# Shaping an antibody against CopC

The target is CopC, a periplasmic copper homeostasis protein from Oxalobacteraceae. The site spans strands and neighbouring loops, where charged side chains lie among hydrophobic patches.

Target sequence: MKTKNIASALALGIGALASAGAHAHAKIEVAEPKANSELAAAPKVISLQFNERLEPAFSKIELFDGKEATIKLPKAAVDKTDPKKMTAQLPSLRAGQYLVRWTAMTRDGHKVKGDYRFKVK

Starting antibody Fv: VH: QVQLVQSGAEVKKPGASVKVSCKASGYNFTLYNMNWVRQAPRQGLEWMGMIDPEDGEKRYAQKFKDRVTMTRDTSTSTVYMELSSLRSEDTAVYYCARDENFYSGEALAYWGQGTLVTVSS VL: DIVMTQTPLSLSVTPGQPASISCRSSESLYHNVYGQQLYWYLHKPGQPPQLLIYLASNRFSGVPDRFSGSGSGTDFTLKISRVEAEDVGVYYCMQSFDDTPTFGGGTKVEIK

Here is the predicted structure of the unmutated complex.
């Protein structure tokens, strides 16, 4: 997947002088439900695992139905025991196609976005 | 039903700027990135950059970053690409192309009809 | 930038015969969540490019089953099992693994 790179150039002041491209961007490593999956039962949670620690304040998960309408979710939670993981609880989902959009803010101030789909039979 | 309709052909002098529009319809405009791709005569396809219509975040190919500006107007579902300091090498057909949110960014599934920009003295 | 190298540069094919196009990348295109970040496009004369294959091996909607994609890592192939007159055009591979998508140089397919 091509992660939408929206990393902020407004890293803390020290970063301005060391503008080498040494900063790693967050990369998604695991998505549950799996990307492009067809599920027999509606999932109750979205769980995303990244290669870097997440900053909870600016990290989020959004969900859209097959008509591209927003499905409101509770605020995603960054796991206290694994800060590279965030989850969002899901309402009861009907059969259909769904689009997940996620935003991951890492502790070094980079914000990246991505998306994927899954289907509920 | 997805349609991308671009503005008409342009003839420009070297050193001028051109602004090409791409009006989108048939889908939720803010959910999909819009890309710009060009093809100079007898050359291959060349990705120029993209804009996220939701928040206006942009990513440009290094070759164009100092001369290209991409913008969007969500009230008209239109994206714009402006290329400044035109040279004869910028003579090309310019396409807008919408990504498809399969599993990664730039699966360019829907394309505008193309806009010929001719730069000649 | 990731360099995409297509071979051959052109093909002249008898109608009904197969064609095979190779695409090689300078880096692996494999993403452990999203798979092979490789796409195939056909640019027919007088038309905008059209997506044929996404994620190396999946046919886009409406693409005939005579088109198939395969490969992984750095080596990818597009095959046309029986070339038809409507398949004439330039075929491009494209990577979308990093922040800067890049196209291969193109393979022109024509009928002899």

All structures and binding outcomes here are computed predictions, not measurements. Numbering is sequential along each chain, and antibody residues are marked heavy or light. Each variant is built on and compared with the template, the best design so far.

## Heavy CDR-H3, CDR-H2 and the CDR1 loops

Q: Heavy Y103 in CDR-H3 only grazes target M1 and D115. Rank heavy Y103F against the template: which is predicted to bind more strongly?

A: Neither; they look equivalent, so the template stays. The phenylalanine finds no lasting contact, and the lost hydroxyl seems dispensable.

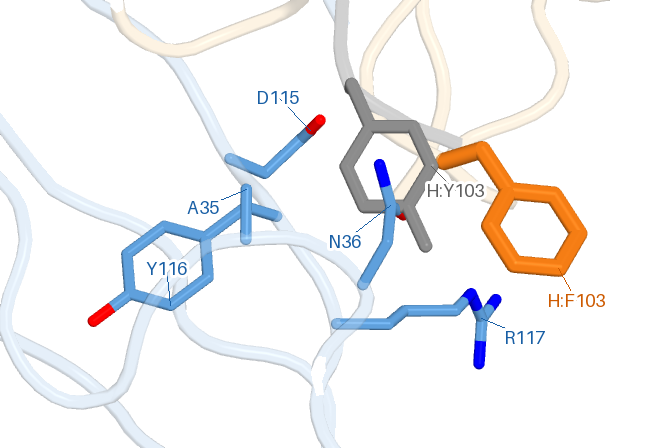
Heavy Y103F (old side chain gray, new orange) is shown with target A35, N36 and D115 to R117 (blue). Throughout, dashed lines are the polar contacts of just the one model drawn; some don't hold up in repeat predictions, and the text doesn't count them.

Q: Heavy D55 in CDR-H2 forms a salt bridge with target K113. Claim: heavy D55Y and the template bind about equally. True or false?

A: False; the variant is predicted to bind worse and is dropped. The tyrosine hydrogen-bonds to target K60 and rests against T103 and K111, but the pose shifts and light N32 and Y34 lose hydrogen bonds. The new contacts apparently cannot make up for these and the lost charge pair.

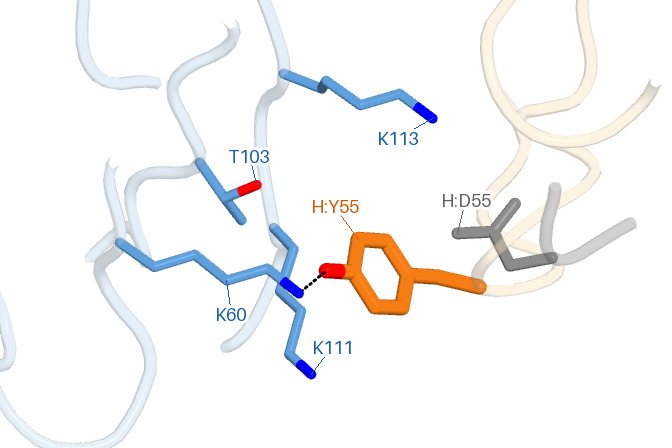
Heavy D55Y is shown with target K60, T103, K111 and K113.

Q: Heavy N33 has no stable contact, while light Y34 lies against target I28, A35 and Y116 and hydrogen-bonds to W102. How would binding shift with heavy N33D plus light Y34L?

A: It is predicted to weaken greatly, and the pair is dropped. The antibody cannot be placed reliably, so its contacts are unknown. Losing the tyrosine's ring and hydroxyl is a plausible cause, but the added charge could also matter.

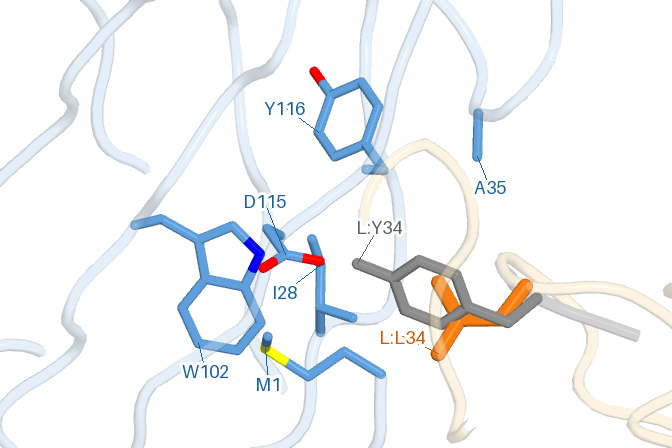
Light Y34L is shown with target I28, A35, W102 and Y116.

Q: Heavy Y103 still skims target M1 and D115. Is heavy Y103V an upgrade?

A: No, it is a predicted sideways move, and the template stays. Valine just brushes target N36, suggesting that the ring contributes little.

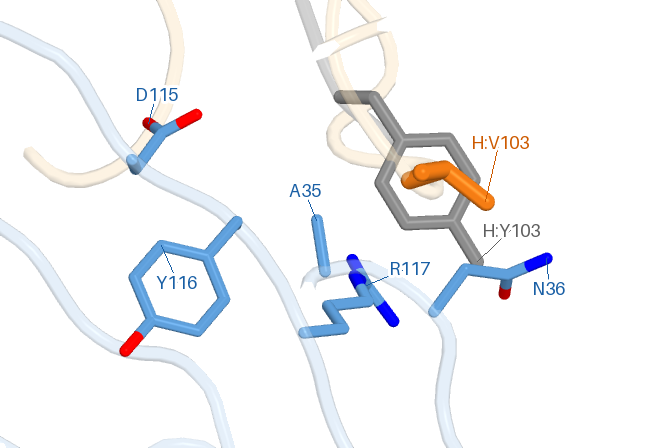
Heavy Y103V is shown with target A35, N36 and D115 to R117.

Q: In short, what is the expected effect of heavy Y103N, at that same loose contact with target M1 and D115?

A: It is expected to enhance binding, and it enters the template. Asparagine only grazes target D115, and light Y34 loses its hydrogen bond to target W102, so the contacts do not explain the gain.

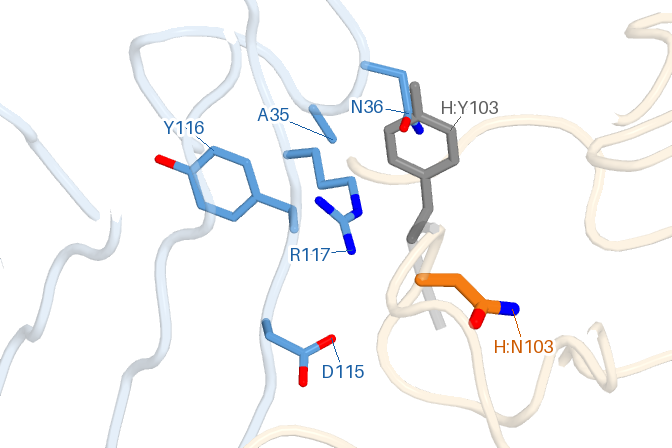
Heavy Y103N is shown with target A35, N36 and D115 to R117.

Q: Heavy N101 in CDR-H3 rests against target L99 and D115. Which binds more strongly, heavy N101R or the template?

A: They are predicted to be equivalent, so the template stays. In a shifted pose, arginine keeps that packing, adds a salt bridge to target D115 and bonds through its backbone to target R117. It also approaches target R101, where repulsion may cancel the benefit.

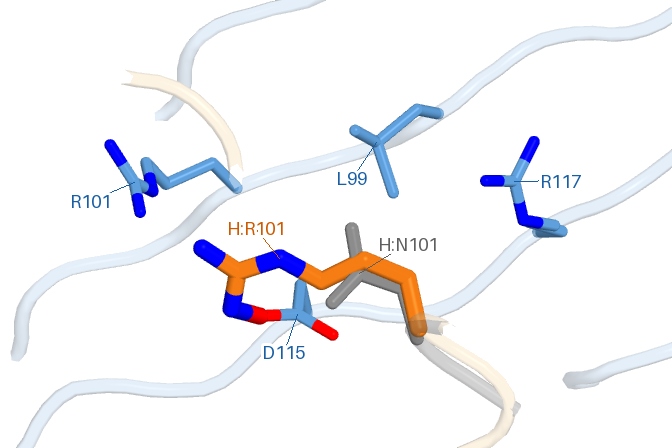
Heavy N101R is shown with target L99, R101, D115 and R117.

## CDR-H1 and the target's E68 loop

Q: Heavy N28 lies against target E68 and hydrogen-bonds to it through its own backbone. Claim: heavy N28R and the template bind about equally. True or false?

A: False; the variant is predicted to bind better and becomes the template. Arginine keeps those contacts, reaches target F64 and hydrogen-bonds to T70 and the E68 backbone. Its length and polar tip probably let it span this patch.

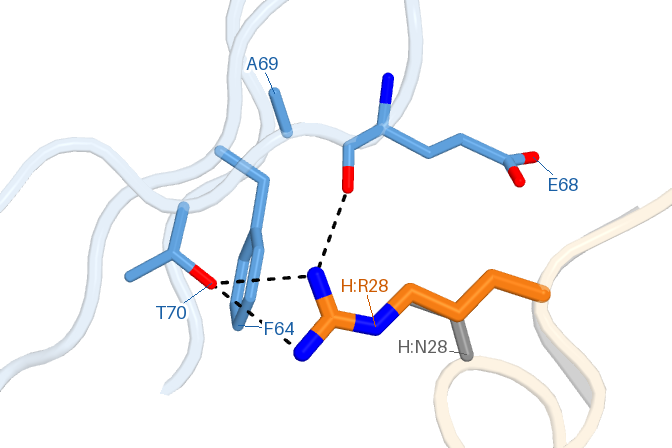
Heavy N28R is shown with target F64, E68, A69 and T70, the old binder overlaid on the new pose.

Q: Heavy R28 now engages target F64, E68 and T70, while light D98 in CDR-L3 has no regular partner. How would binding shift with heavy R28A plus light D98N?

A: It is predicted to weaken, and neither is kept. Alanine contacts only target E68, and light N98 remains unengaged. The shorter reach is the likelier cause, although the mutations are not separated.

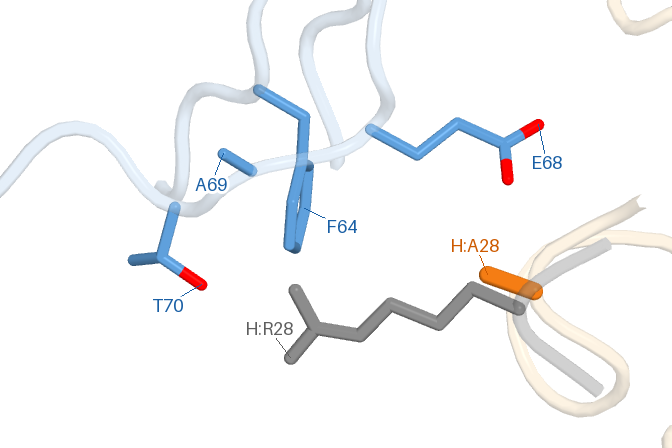
Heavy R28A is shown with target F64, E68, A69 and T70.

Q: Heavy Y27 makes faint contact with target E68. Is heavy Y27N an upgrade?

A: No, it is a predicted downgrade and is dropped. Asparagine sits more firmly against target E68, so contacts do not account for the loss. The ring may help hold CDR-H1 in shape.

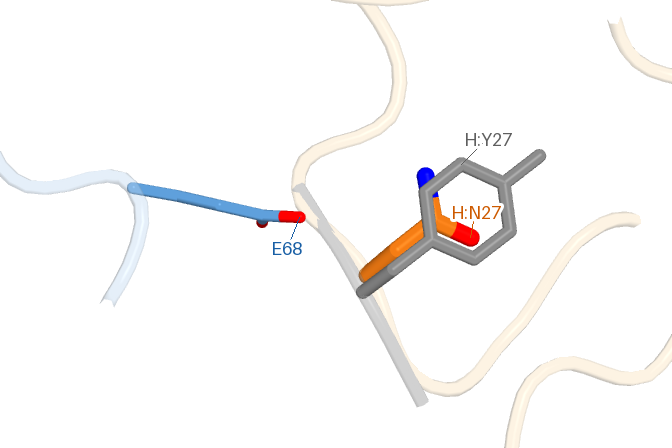
Heavy Y27N is shown with target E68.

## CDR-H3 and the target's D115 strand

Q: Neither heavy N33 in CDR-H1 nor heavy E106 in CDR-H3 touches the target consistently. What is the expected effect of heavy N33S plus E106Q?

A: The pair is expected to enhance binding, and both enter the template. The serine remains unengaged and the glutamine brushes target K2, but heavy S104 gains hydrogen bonds with target D115, including a backbone-to-backbone link. The benefit may be indirect, through loop positioning, and neither mutation can be credited alone.

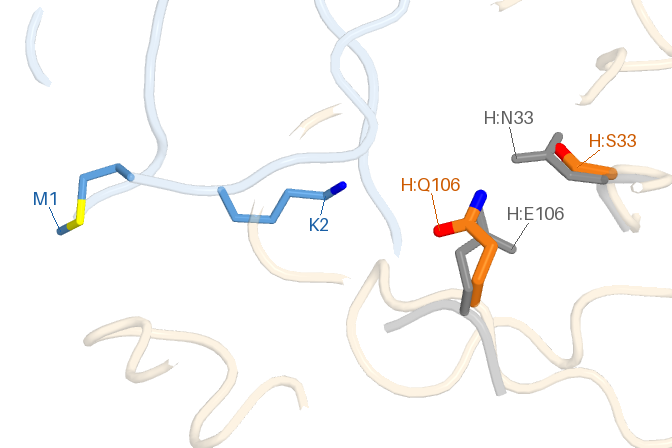
Heavy E106Q and N33S are shown with target M1 and K2.

Q: Heavy N103 now lightly touches target A35, N36 and D115 to R117. Rank the reversion heavy N103Y against the template.

A: The template is predicted to bind more strongly and stays. Tyrosine leans on target N36 and makes backbone hydrogen bonds with M1 and K2, while heavy S104 trades its bonds with target D115 for contact with M1. A small polar residue may let this loop settle better along the strand.

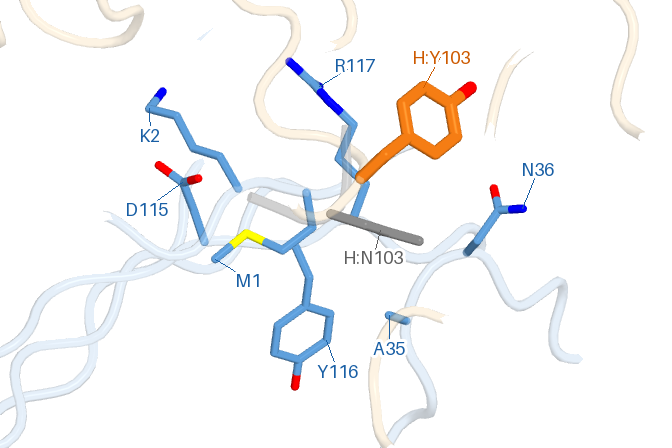
Heavy N103Y is shown with target M1, K2, N36 and D115.

Q: Heavy S33 has no stable contact, and heavy N103 skims the patch around target A35 and D115. Claim: heavy S33N plus N103Y leaves binding about equal. True or false?

A: False; predicted binding is worse, and both are dropped. Tyrosine rests on target A35. Despite new polar contacts elsewhere, heavy F102 loses its packing with target R117 and heavy S104 loses a bond to target D115. This fits the single reversion and leaves the role of heavy position 33 unresolved.

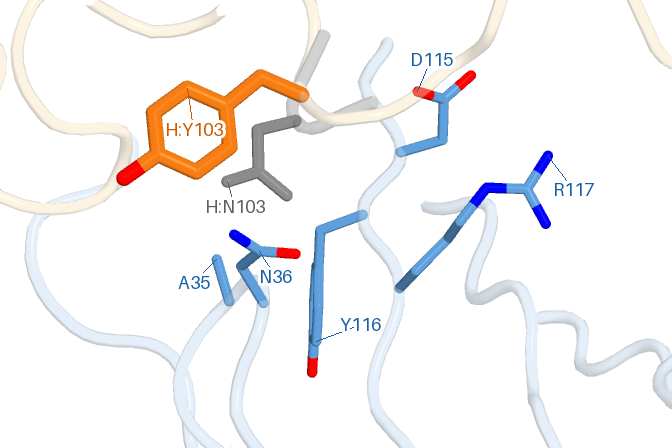
Heavy N103Y is shown with target A35, N36 and D115 to R117.

## Light CDR-L1 and the heavy loops

Q: Light V33 nestles against target I28, E29 and V30. How would binding shift with light V33K?

A: It is predicted to weaken sharply, so valine stays. Lysine touches target E29 and V30 and bonds to the E29 backbone, but forms no salt bridge and loses I28. Light N32 loses its own bond to that backbone, and CDR-H3 loses contacts too. A compact hydrophobic group probably suits this patch better.

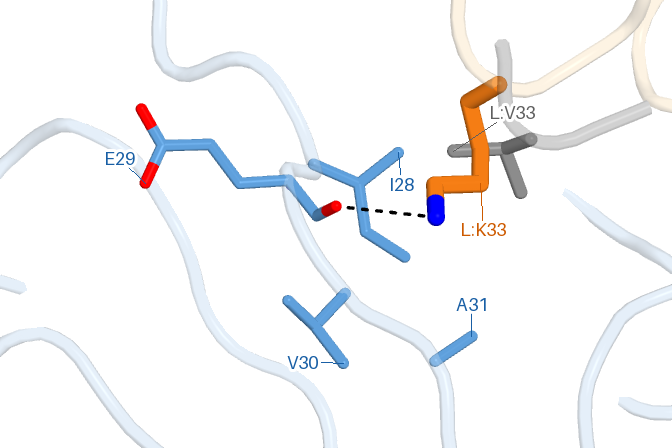
Light V33K is shown with target I28, E29, V30 and A31.

Q: Heavy K58 in CDR-H2 has no lasting contact, while heavy S104 hydrogen-bonds with target D115. Is heavy K58L plus S104R an upgrade?

A: No, it is a predicted sideways move, and the template stays. Leucine makes no stable contact and arginine merely grazes target D115. New packing between light L55 and target N36 may offset the lost bonds.

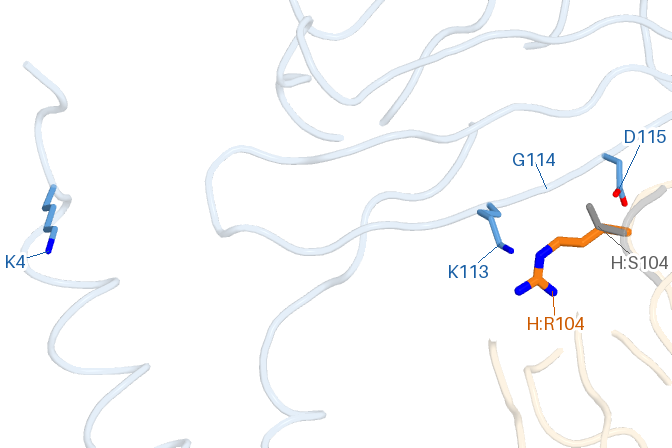
Heavy S104R is shown with target K4, K113, G114 and D115.

Q: Heavy L31 in CDR-H1 lies against target F64 and E68. Heavy N101 touches target L99 and D115 and bonds through its backbone to R117. What is the expected effect of heavy L31E plus N101Y?

A: It is expected to diminish binding greatly, and both are dropped. No reliable pose emerges. Glutamate may repel target E68, or tyrosine may crowd the strands, but their effects cannot be separated.

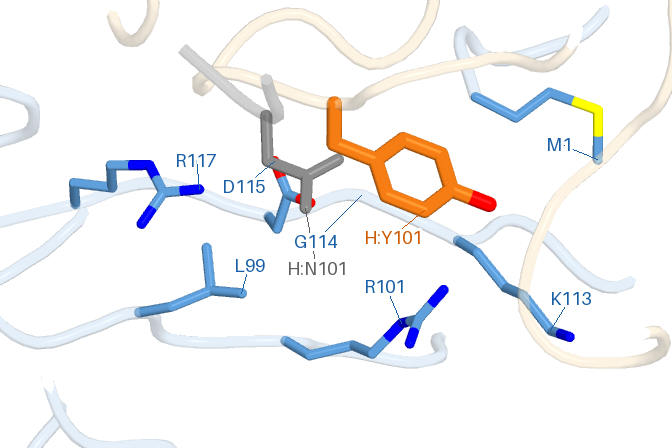
Heavy N101Y is shown with target L99, R101, D115 and R117.

Q: Heavy R28 spans target F64, E68 and T70. Which binds more strongly, heavy R28Y or the template?

A: The template is predicted to be far stronger and stays. Tyrosine contacts only target E68, and heavy S104 loses backbone bonds to target D115. Bulk alone apparently cannot replace arginine's flexible reach and hydrogen bonding.

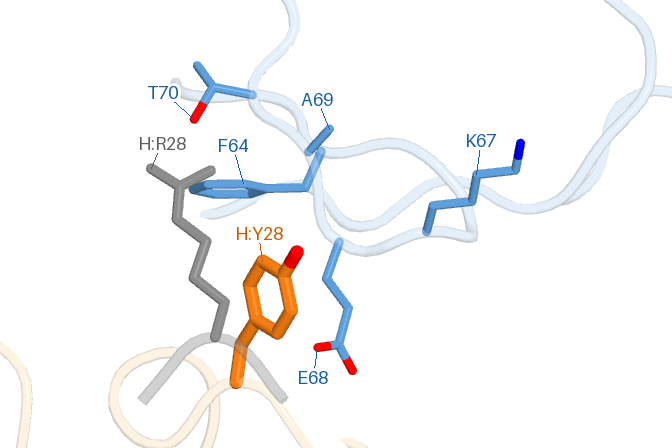
Heavy R28Y is shown with target F64 and K67 to T70.

## The whole interface

The best design carries heavy N28R, N33S, Y103N and E106Q, and is predicted to bind far better than the start.

Final sequence: VH: QVQLVQSGAEVKKPGASVKVSCKASGYRFTLYSMNWVRQAPRQGLEWMGMIDPEDGEKRYAQKFKDRVTMTRDTSTSTVYMELSSLRSEDTAVYYCARDENFNSGQALAYWGQGTLVTVSS VL: DIVMTQTPLSLSVTPGQPASISCRSSESLYHNVYGQQLYWYLHKPGQPPQLLIYLASNRFSGVPDRFSGSGSGTDFTLKISRVEAEDVGVYYCMQSFDDTPTFGGGTKVEIK

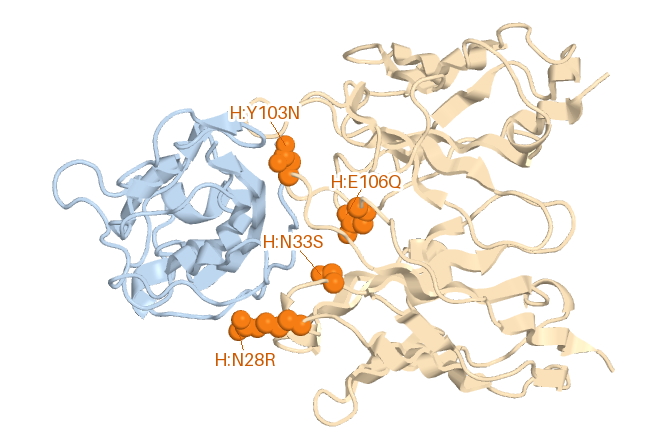
The final complex is shown with the target pale blue, the binder pale orange and mutated side chains as orange spheres.

Around target F64 and E68, the predictions favor arginine at heavy 28, alongside hydrophobic heavy L31 and the tyrosines at heavy 27 and 32. The basic target residues R101, K111 and K113 are met by acidic heavy D52, E54, D55 and E57, of which only D55 is tested.

Along the target's D115 strand, they favor small, polar asparagine at heavy 103, with heavy S33 and Q106 as a pair. Heavy N101, F102 and S104 supply direct contacts, though variants with arginine at heavy 101 or 104 fare about equally. Near target I28, they favor compact, hydrophobic light V33 and, less certainly, aromatic light Y34.

The predictions argue against tyrosine at heavy 28, 55 or 103, asparagine at heavy 27 and lysine at light 33. They also disfavor heavy L31E with N101Y, heavy N33D with light Y34L, and heavy R28A with light D98N.